User: Which surface does this nanobody cover on its target, the ferredoxin component of benzene 1,2-dioxygenase from Leptospiraceae?
Target: MSFRKLAKLSEIENGKVKVIETRYNRIGITSLDGNIYAFEDVCTHDGEAISEGELCGDVITCPRHEAQFSIKTGKALCMPAVENLPVYPVRIVDDSVEVDLED
Starting nanobody: QVQLQESGGGLVQAGSSLRLACAATGSISNILNMGWYRQAPGKQRGMVAIIFRAGVTQYADSVKGRFTISRDNAKNTVYLQMNSLKPEDTATYYCHALKSLGGGYRNDVEHYWGQGTQVTVSS

Co-folded model of the target and the binder:
């Protein structure tokens, strides 16, 4: 367990994905109705970034293959995606968004 | 276990102002943010404004510069000042609170909704 500050809360816009690169991860962070979600910026179908895909509610759609994932649970929602999208625990400490990149 | 009571809606002409209020009662510790959402007939409920515990605010693009969310901590009440109202602002406005137990490995949250207050803006 290793919560790390990745962003300020003021940098997170509702319904938009902010991308943060760490040494080993590329993380998308978004706000949905005041709740903050963090996920790996990857389409598990083709390995490319998913952050430029359409975010409609809590579903993000891969721009290349239209694979869809829940950003709340990571669950793949249609046939082109084989594996779930990695999602990460988030907490808010004062004005900081902290993410548990785990391992 | 959180109760939200909205007030301040009504029928007004375009260009007018209204101020909505939302009082929170019950188990109100650990509320992370409160906000306003609106739903017009045939449309999905959408975010209007959110105020976080640290004072950070978020607004829908369609209301920026016209609406202001604020908080009175002594009354556990959040206000939405709505200026320069347009017919497009006509909707049921719902108060929302997001409650968490605080830190940990997940954002374990509970969503609480008011019953809504109608805002109607006539041209």

Expert: It covers a short helix, neighboring strands and their loops. All structures and outcomes here are computed, with no experiment behind them. Numbering runs sequentially along each chain, and mutations are always in the nanobody.

User: The first candidate is I50M, in CDR2, where isoleucine rests against target D33. How does it fare?

Expert: It is predicted to impair binding, and no reliable pose emerges. Flexible methionine may fit less snugly than branched isoleucine.

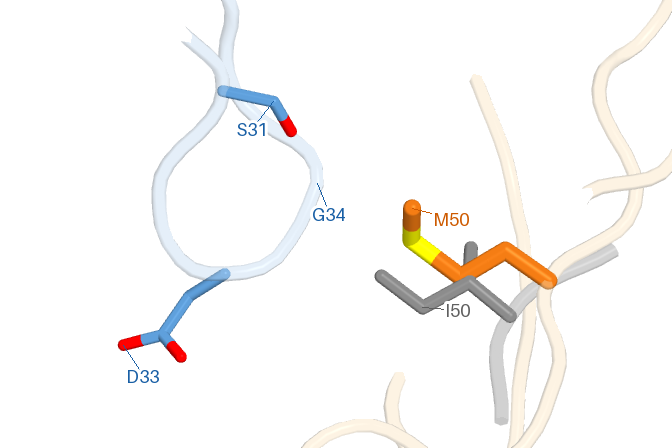
I50M near target S31, D33 and G34, with the old side chain gray, the new one orange and target residues blue. Throughout, dashed lines are the polar contacts of just the one model drawn; the text follows the consensus of the predictions, so the two can differ.

User: What about V109Y? This CDR3 valine grazes target N35.

Expert: The calculation disfavors it and cannot place the nanobody with confidence. Perhaps the ring is too bulky here.

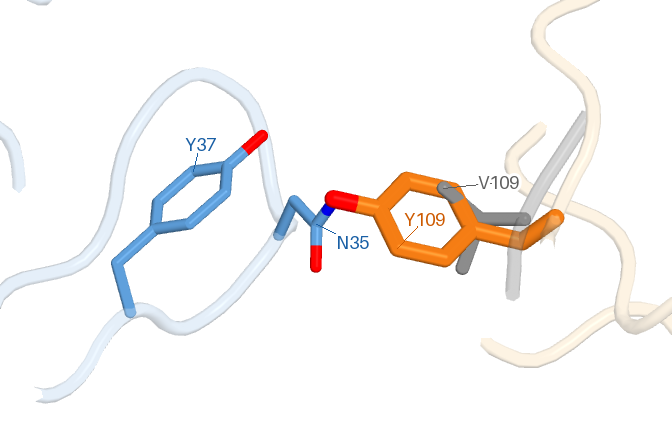
V109Y laid onto the earlier pose, near target N35 and Y37.

User: And N107H, at a CDR3 position with no steady target contact?

Expert: A predicted loss, with an uncertain pose. The contacts offer no explanation.

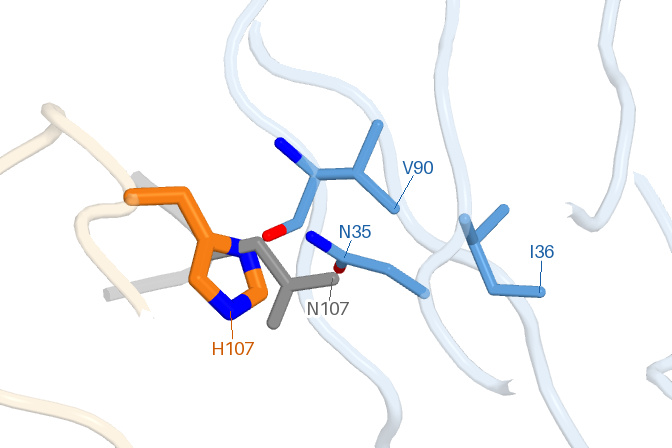
N107H near target N35, I36 and V90.

User: Q58 in CDR2 hydrogen-bonds to the backbone of target I12. What does Q58L do?

Expert: It is predicted to diminish binding, leaving no dependable pose. Leucine's side chain cannot make that bond, which is the likely cost.

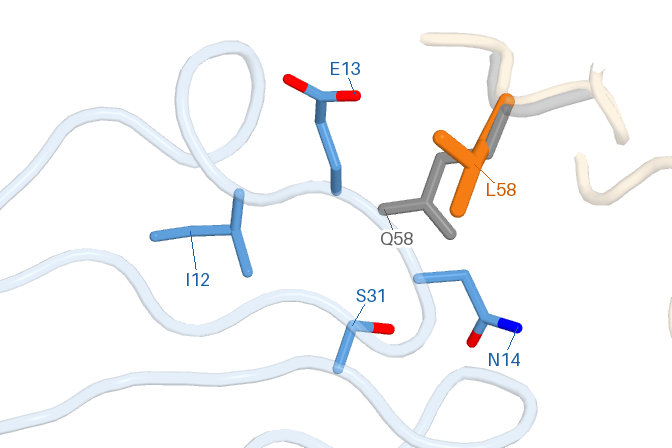
Q58L laid onto the earlier pose, near target I12, E13, N14 and S31.

User: Y105 in CDR3 brushes target V90. How about Y105N?

Expert: This candidate is predicted to bind more weakly, and its placement is unclear. Asparagine may be too short to reach the target.

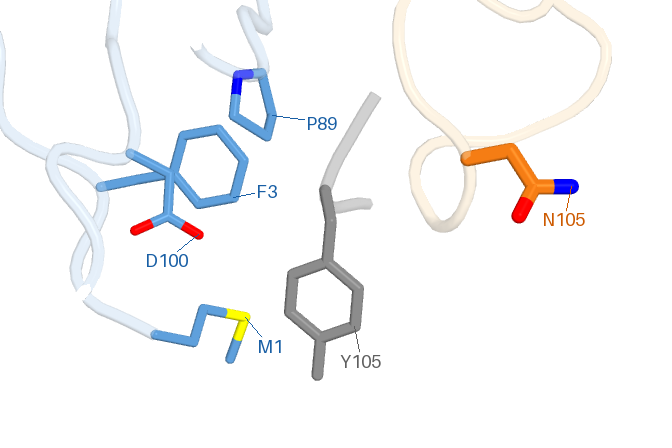
Y105N laid onto the earlier pose, near target M1, F3, P89 and D100.

User: Next door, R106 lies against target P89. What happens with R106L?

Expert: It is predicted to improve binding and becomes the parent sequence. L106 nestles against target I36, V90 and I92, while its backbone hydrogen-bonds to N35 and to the backbone of V90. The nanobody's F52 also gains contact with I92. A compact hydrophobic side chain probably suits this nonpolar patch better than a long charged one, letting the backbones meet.

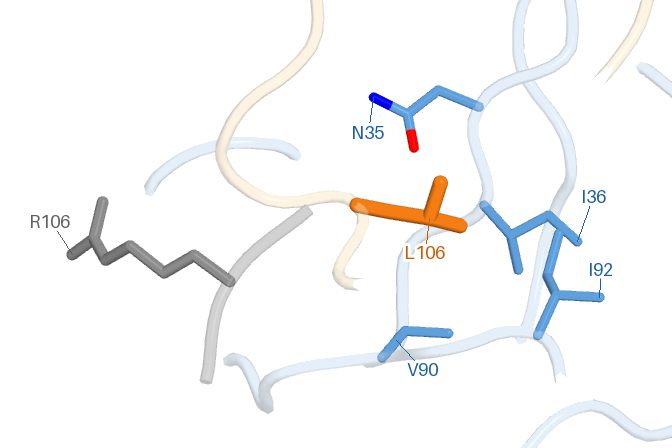
R106L with the old binder laid onto the new pose, near target N35, I36, V90 and I92.

User: V56 in CDR2 sits on the target helix at L9 and S10. What of V56K?

Expert: A large predicted loss, without a credible pose. Lysine likely brings too much length and charge to a close contact with leucine.

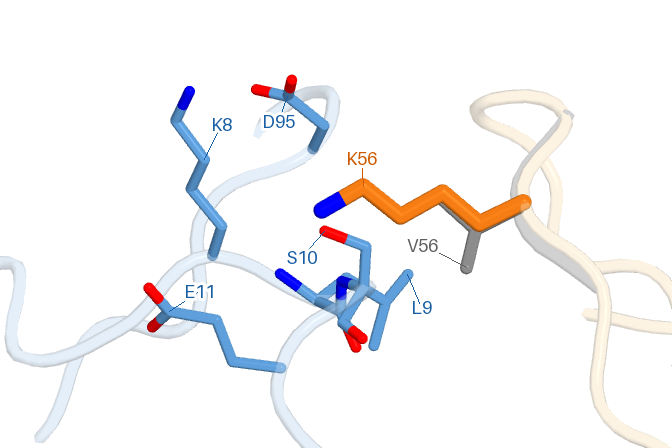
V56K laid onto the earlier pose, near target K8, L9, S10, E11 and D95.

User: F52 in CDR2 touches target L9, G34 and I92. How does F52R do?

Expert: The calculation strongly disfavors it and settles on no pose. Burying a charge among those nonpolar residues is probably costly.

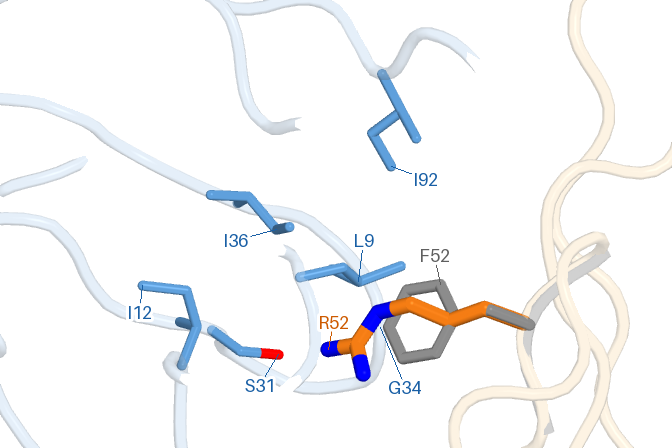
F52R laid onto the earlier pose, near target L9, I12, S31, G34, I36 and I92.

User: And G103D, where the CDR3 glycine has no lasting target contact?

Expert: It is predicted to boost binding greatly and joins R106L in the parent sequence. The aspartate makes no steady contact either, so the contacts leave this unexplained. It might restrict the loop to a useful shape.

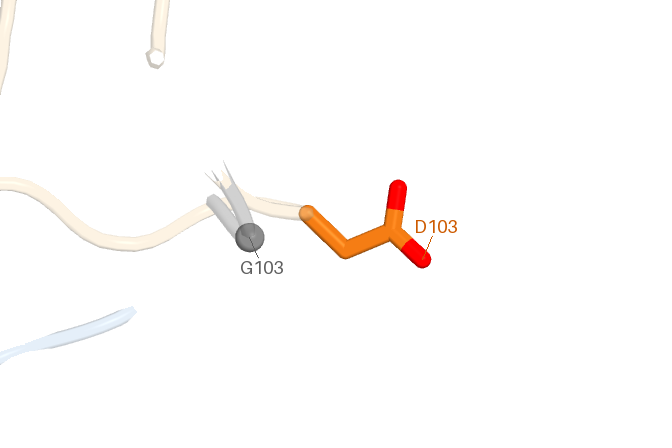
G103D, with no target residue close enough to draw.

User: Consider R53S, Y105Q and N107S together. R53 in CDR2 has no steady contact, and N107 skims target V90. Y105 now lies against target M1, F3 and R91, hydrogen-bonding to R91.

Expert: The trio is favored by the calculation, and all three enter the parent sequence. S53 stays clear of the target and S107 still skims V90. Q105 keeps the same three neighbors without the hydrogen bond, so that bond seems dispensable. No single mutation can be credited.

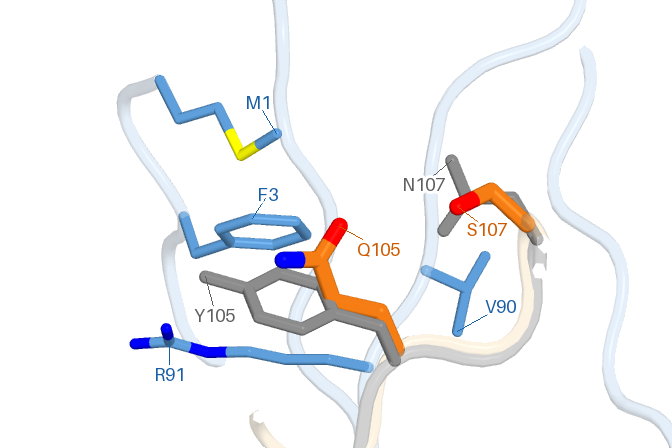
Y105Q and N107S near target M1, F3, V90 and R91.

User: What about F52G with L98Q and V109A? F52 touches target L9, G34 and I92; in CDR3, L98 grazes G34 and N35, and V109 grazes N35.

Expert: This candidate is predicted to bind far more weakly, with no trustworthy pose. Removing the ring plausibly leaves a cavity, though the other mutations may contribute.

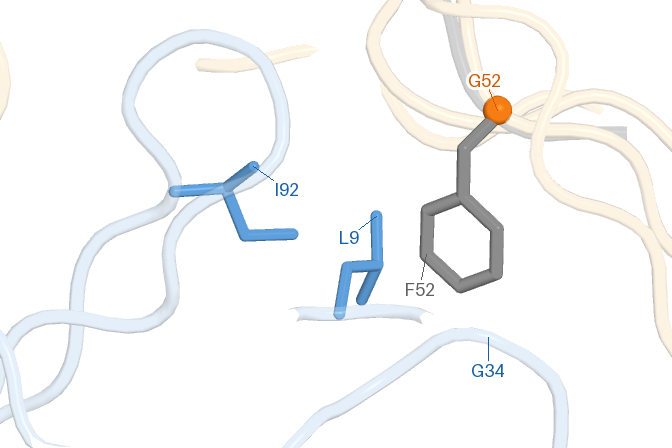
F52G laid onto the earlier pose, near target L9, G34 and I92.

User: G104 in CDR3 forms a backbone-to-backbone hydrogen bond with target I92. How does G104R fare?

Expert: It is predicted to impair binding. The bond survives and arginine adds packing against I92, so the contacts do not explain the drop. The loop may need glycine's backbone freedom.

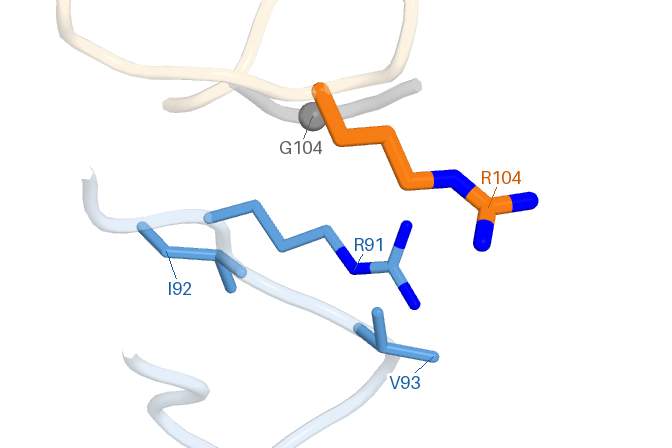
G104R near target R91, I92 and V93.

User: Would F52I suit the site formed by target L9, G34 and I92?

Expert: It brings a large predicted loss and an unresolved pose. Being hydrophobic is apparently not enough; the flat ring's size and shape probably matter.

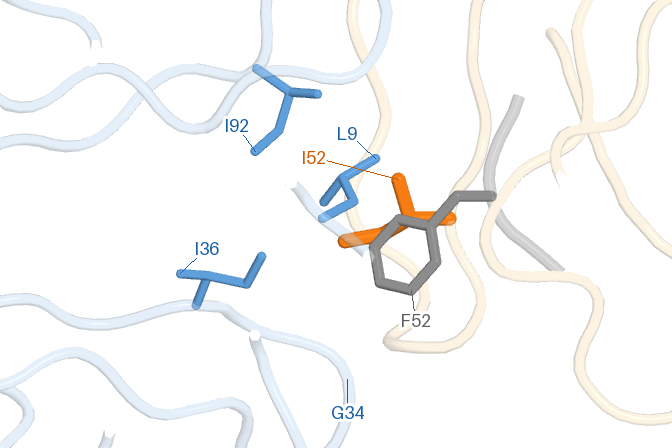
F52I near target L9, G34, I36 and I92.

User: Take N33P, I50L and L106F. N33 in CDR1 hydrogen-bonds to the backbone of target G34, and I50 meets D33. L106 contacts N35, I36, V90 and I92, with a backbone bond to V90.

Expert: Together they are predicted to diminish binding sharply, and no convincing pose appears. Proline cannot donate a hydrogen bond and phenylalanine may crowd the patch, but the effects cannot be separated.

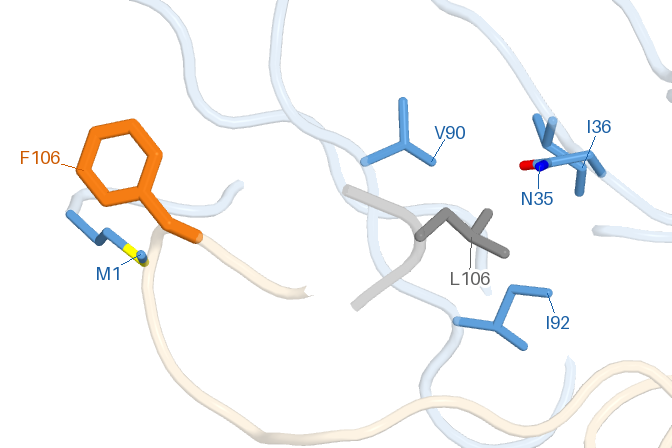
L106F laid onto the earlier pose, near target M1, N35, I36, V90 and I92.

User: And F52L, L98H and G104Y? These alter the ring against target L9, G34 and I92, the light touch on G34 and N35, and the glycine bonded to I92.

Expert: The combination is heavily disfavored by the calculation, its placement uncertain. Losing the ring and the glycine could both matter, though neither is isolated here.

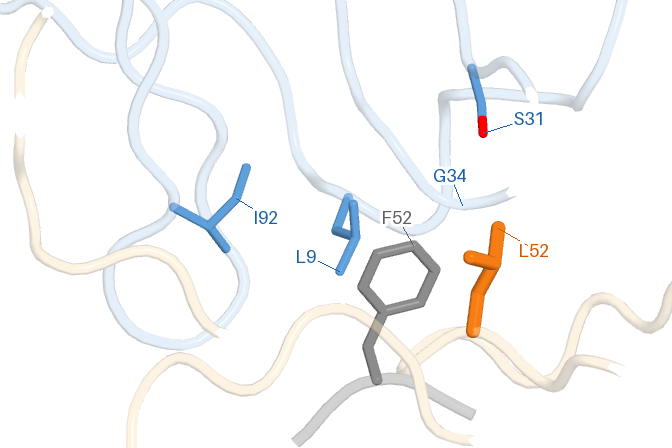
F52L near target L9, S31, G34 and I92.

User: What does G104E do, given that glycine's backbone bond to target I92?

Expert: It gives a predicted loss. The bond disappears, and glutamate only brushes target M1, R91 and I92. With both charges disfavored, the likelier problem is having a long side chain here.

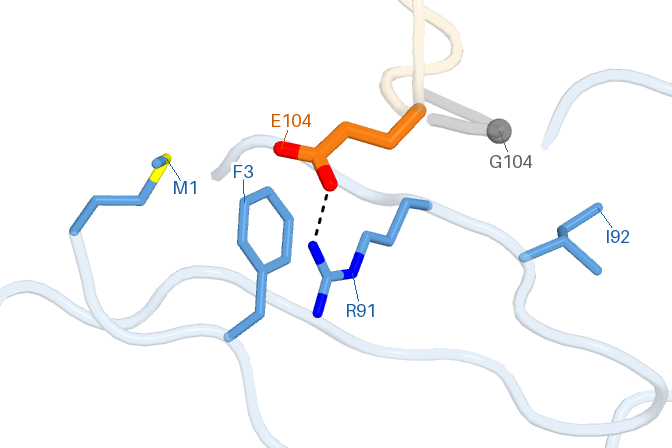
G104E near target M1, F3, R91 and I92.

User: How about F52K, replacing the ring beside target L9, G34 and I92?

Expert: It is predicted to impair binding severely and yields no reliable pose. Like the other replacements, lysine lacks the broad aromatic face that seems to fit here.

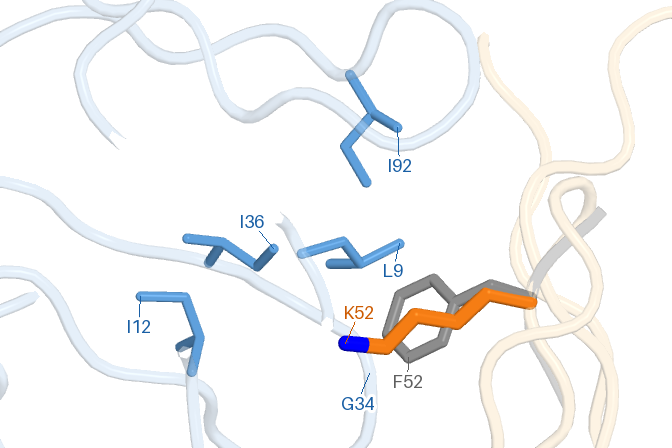
F52K laid onto the earlier pose, near target L9, I12, G34, I36 and I92.

User: And L98S, where leucine lightly touches target G34 and N35?

Expert: This candidate is predicted to bind more weakly. Serine keeps no steady target contact, so leucine's bulk may help close the interface or support CDR3.

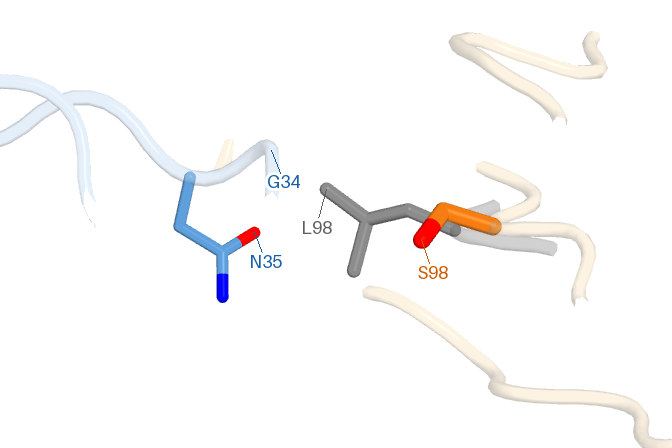
L98S near target G34 and N35.

User: Which design comes out best overall?

Expert: The one carrying R53S, G103D, Y105Q, R106L and N107S. It has a confidently modelled interface and a large predicted gain over the start.
Final nanobody: QVQLQESGGGLVQAGSSLRLACAATGSISNILNMGWYRQAPGKQRGMVAIIFSAGVTQYADSVKGRFTISRDNAKNTVYLQMNSLKPEDTATYYCHALKSLGDGQLSDVEHYWGQGTQVTVSS

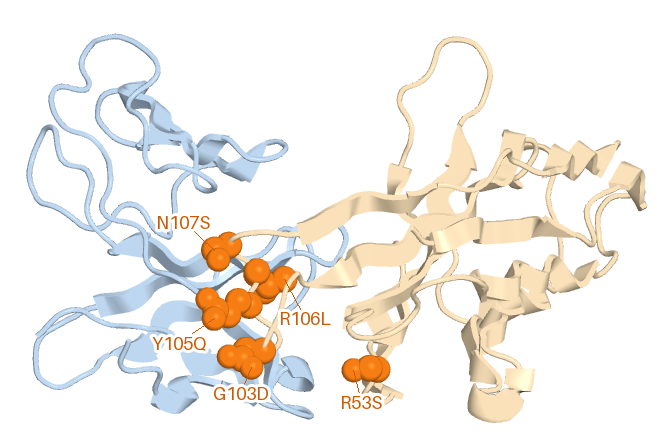
The whole final complex, with the target pale blue, the binder pale orange and side chains that differ from the start as orange spheres.

User: What does this target want from a binder?

Expert: The predictions favor nonpolar packing around target L9, I36 and I92, supplied by the nanobody's aromatic F52 and compact V56 and L106. They also favor backbone pairing with target V90 and I92, through L106 and a glycine at 104.

Around that core, the nanobody's N33 and Q58 and its framework Y37 hydrogen-bond to the backbone of target G34, I12 and D33, respectively. I50 rests on target D33, and Q105 on M1, F3 and R91. Leucine at 98 and aspartate at 103 are preferred despite little or no contact.

The calculations argue against replacing the ring at 52, placing positive charge at 52, 56 or 106, adding long side chains at 104, or giving up the polar group at 58.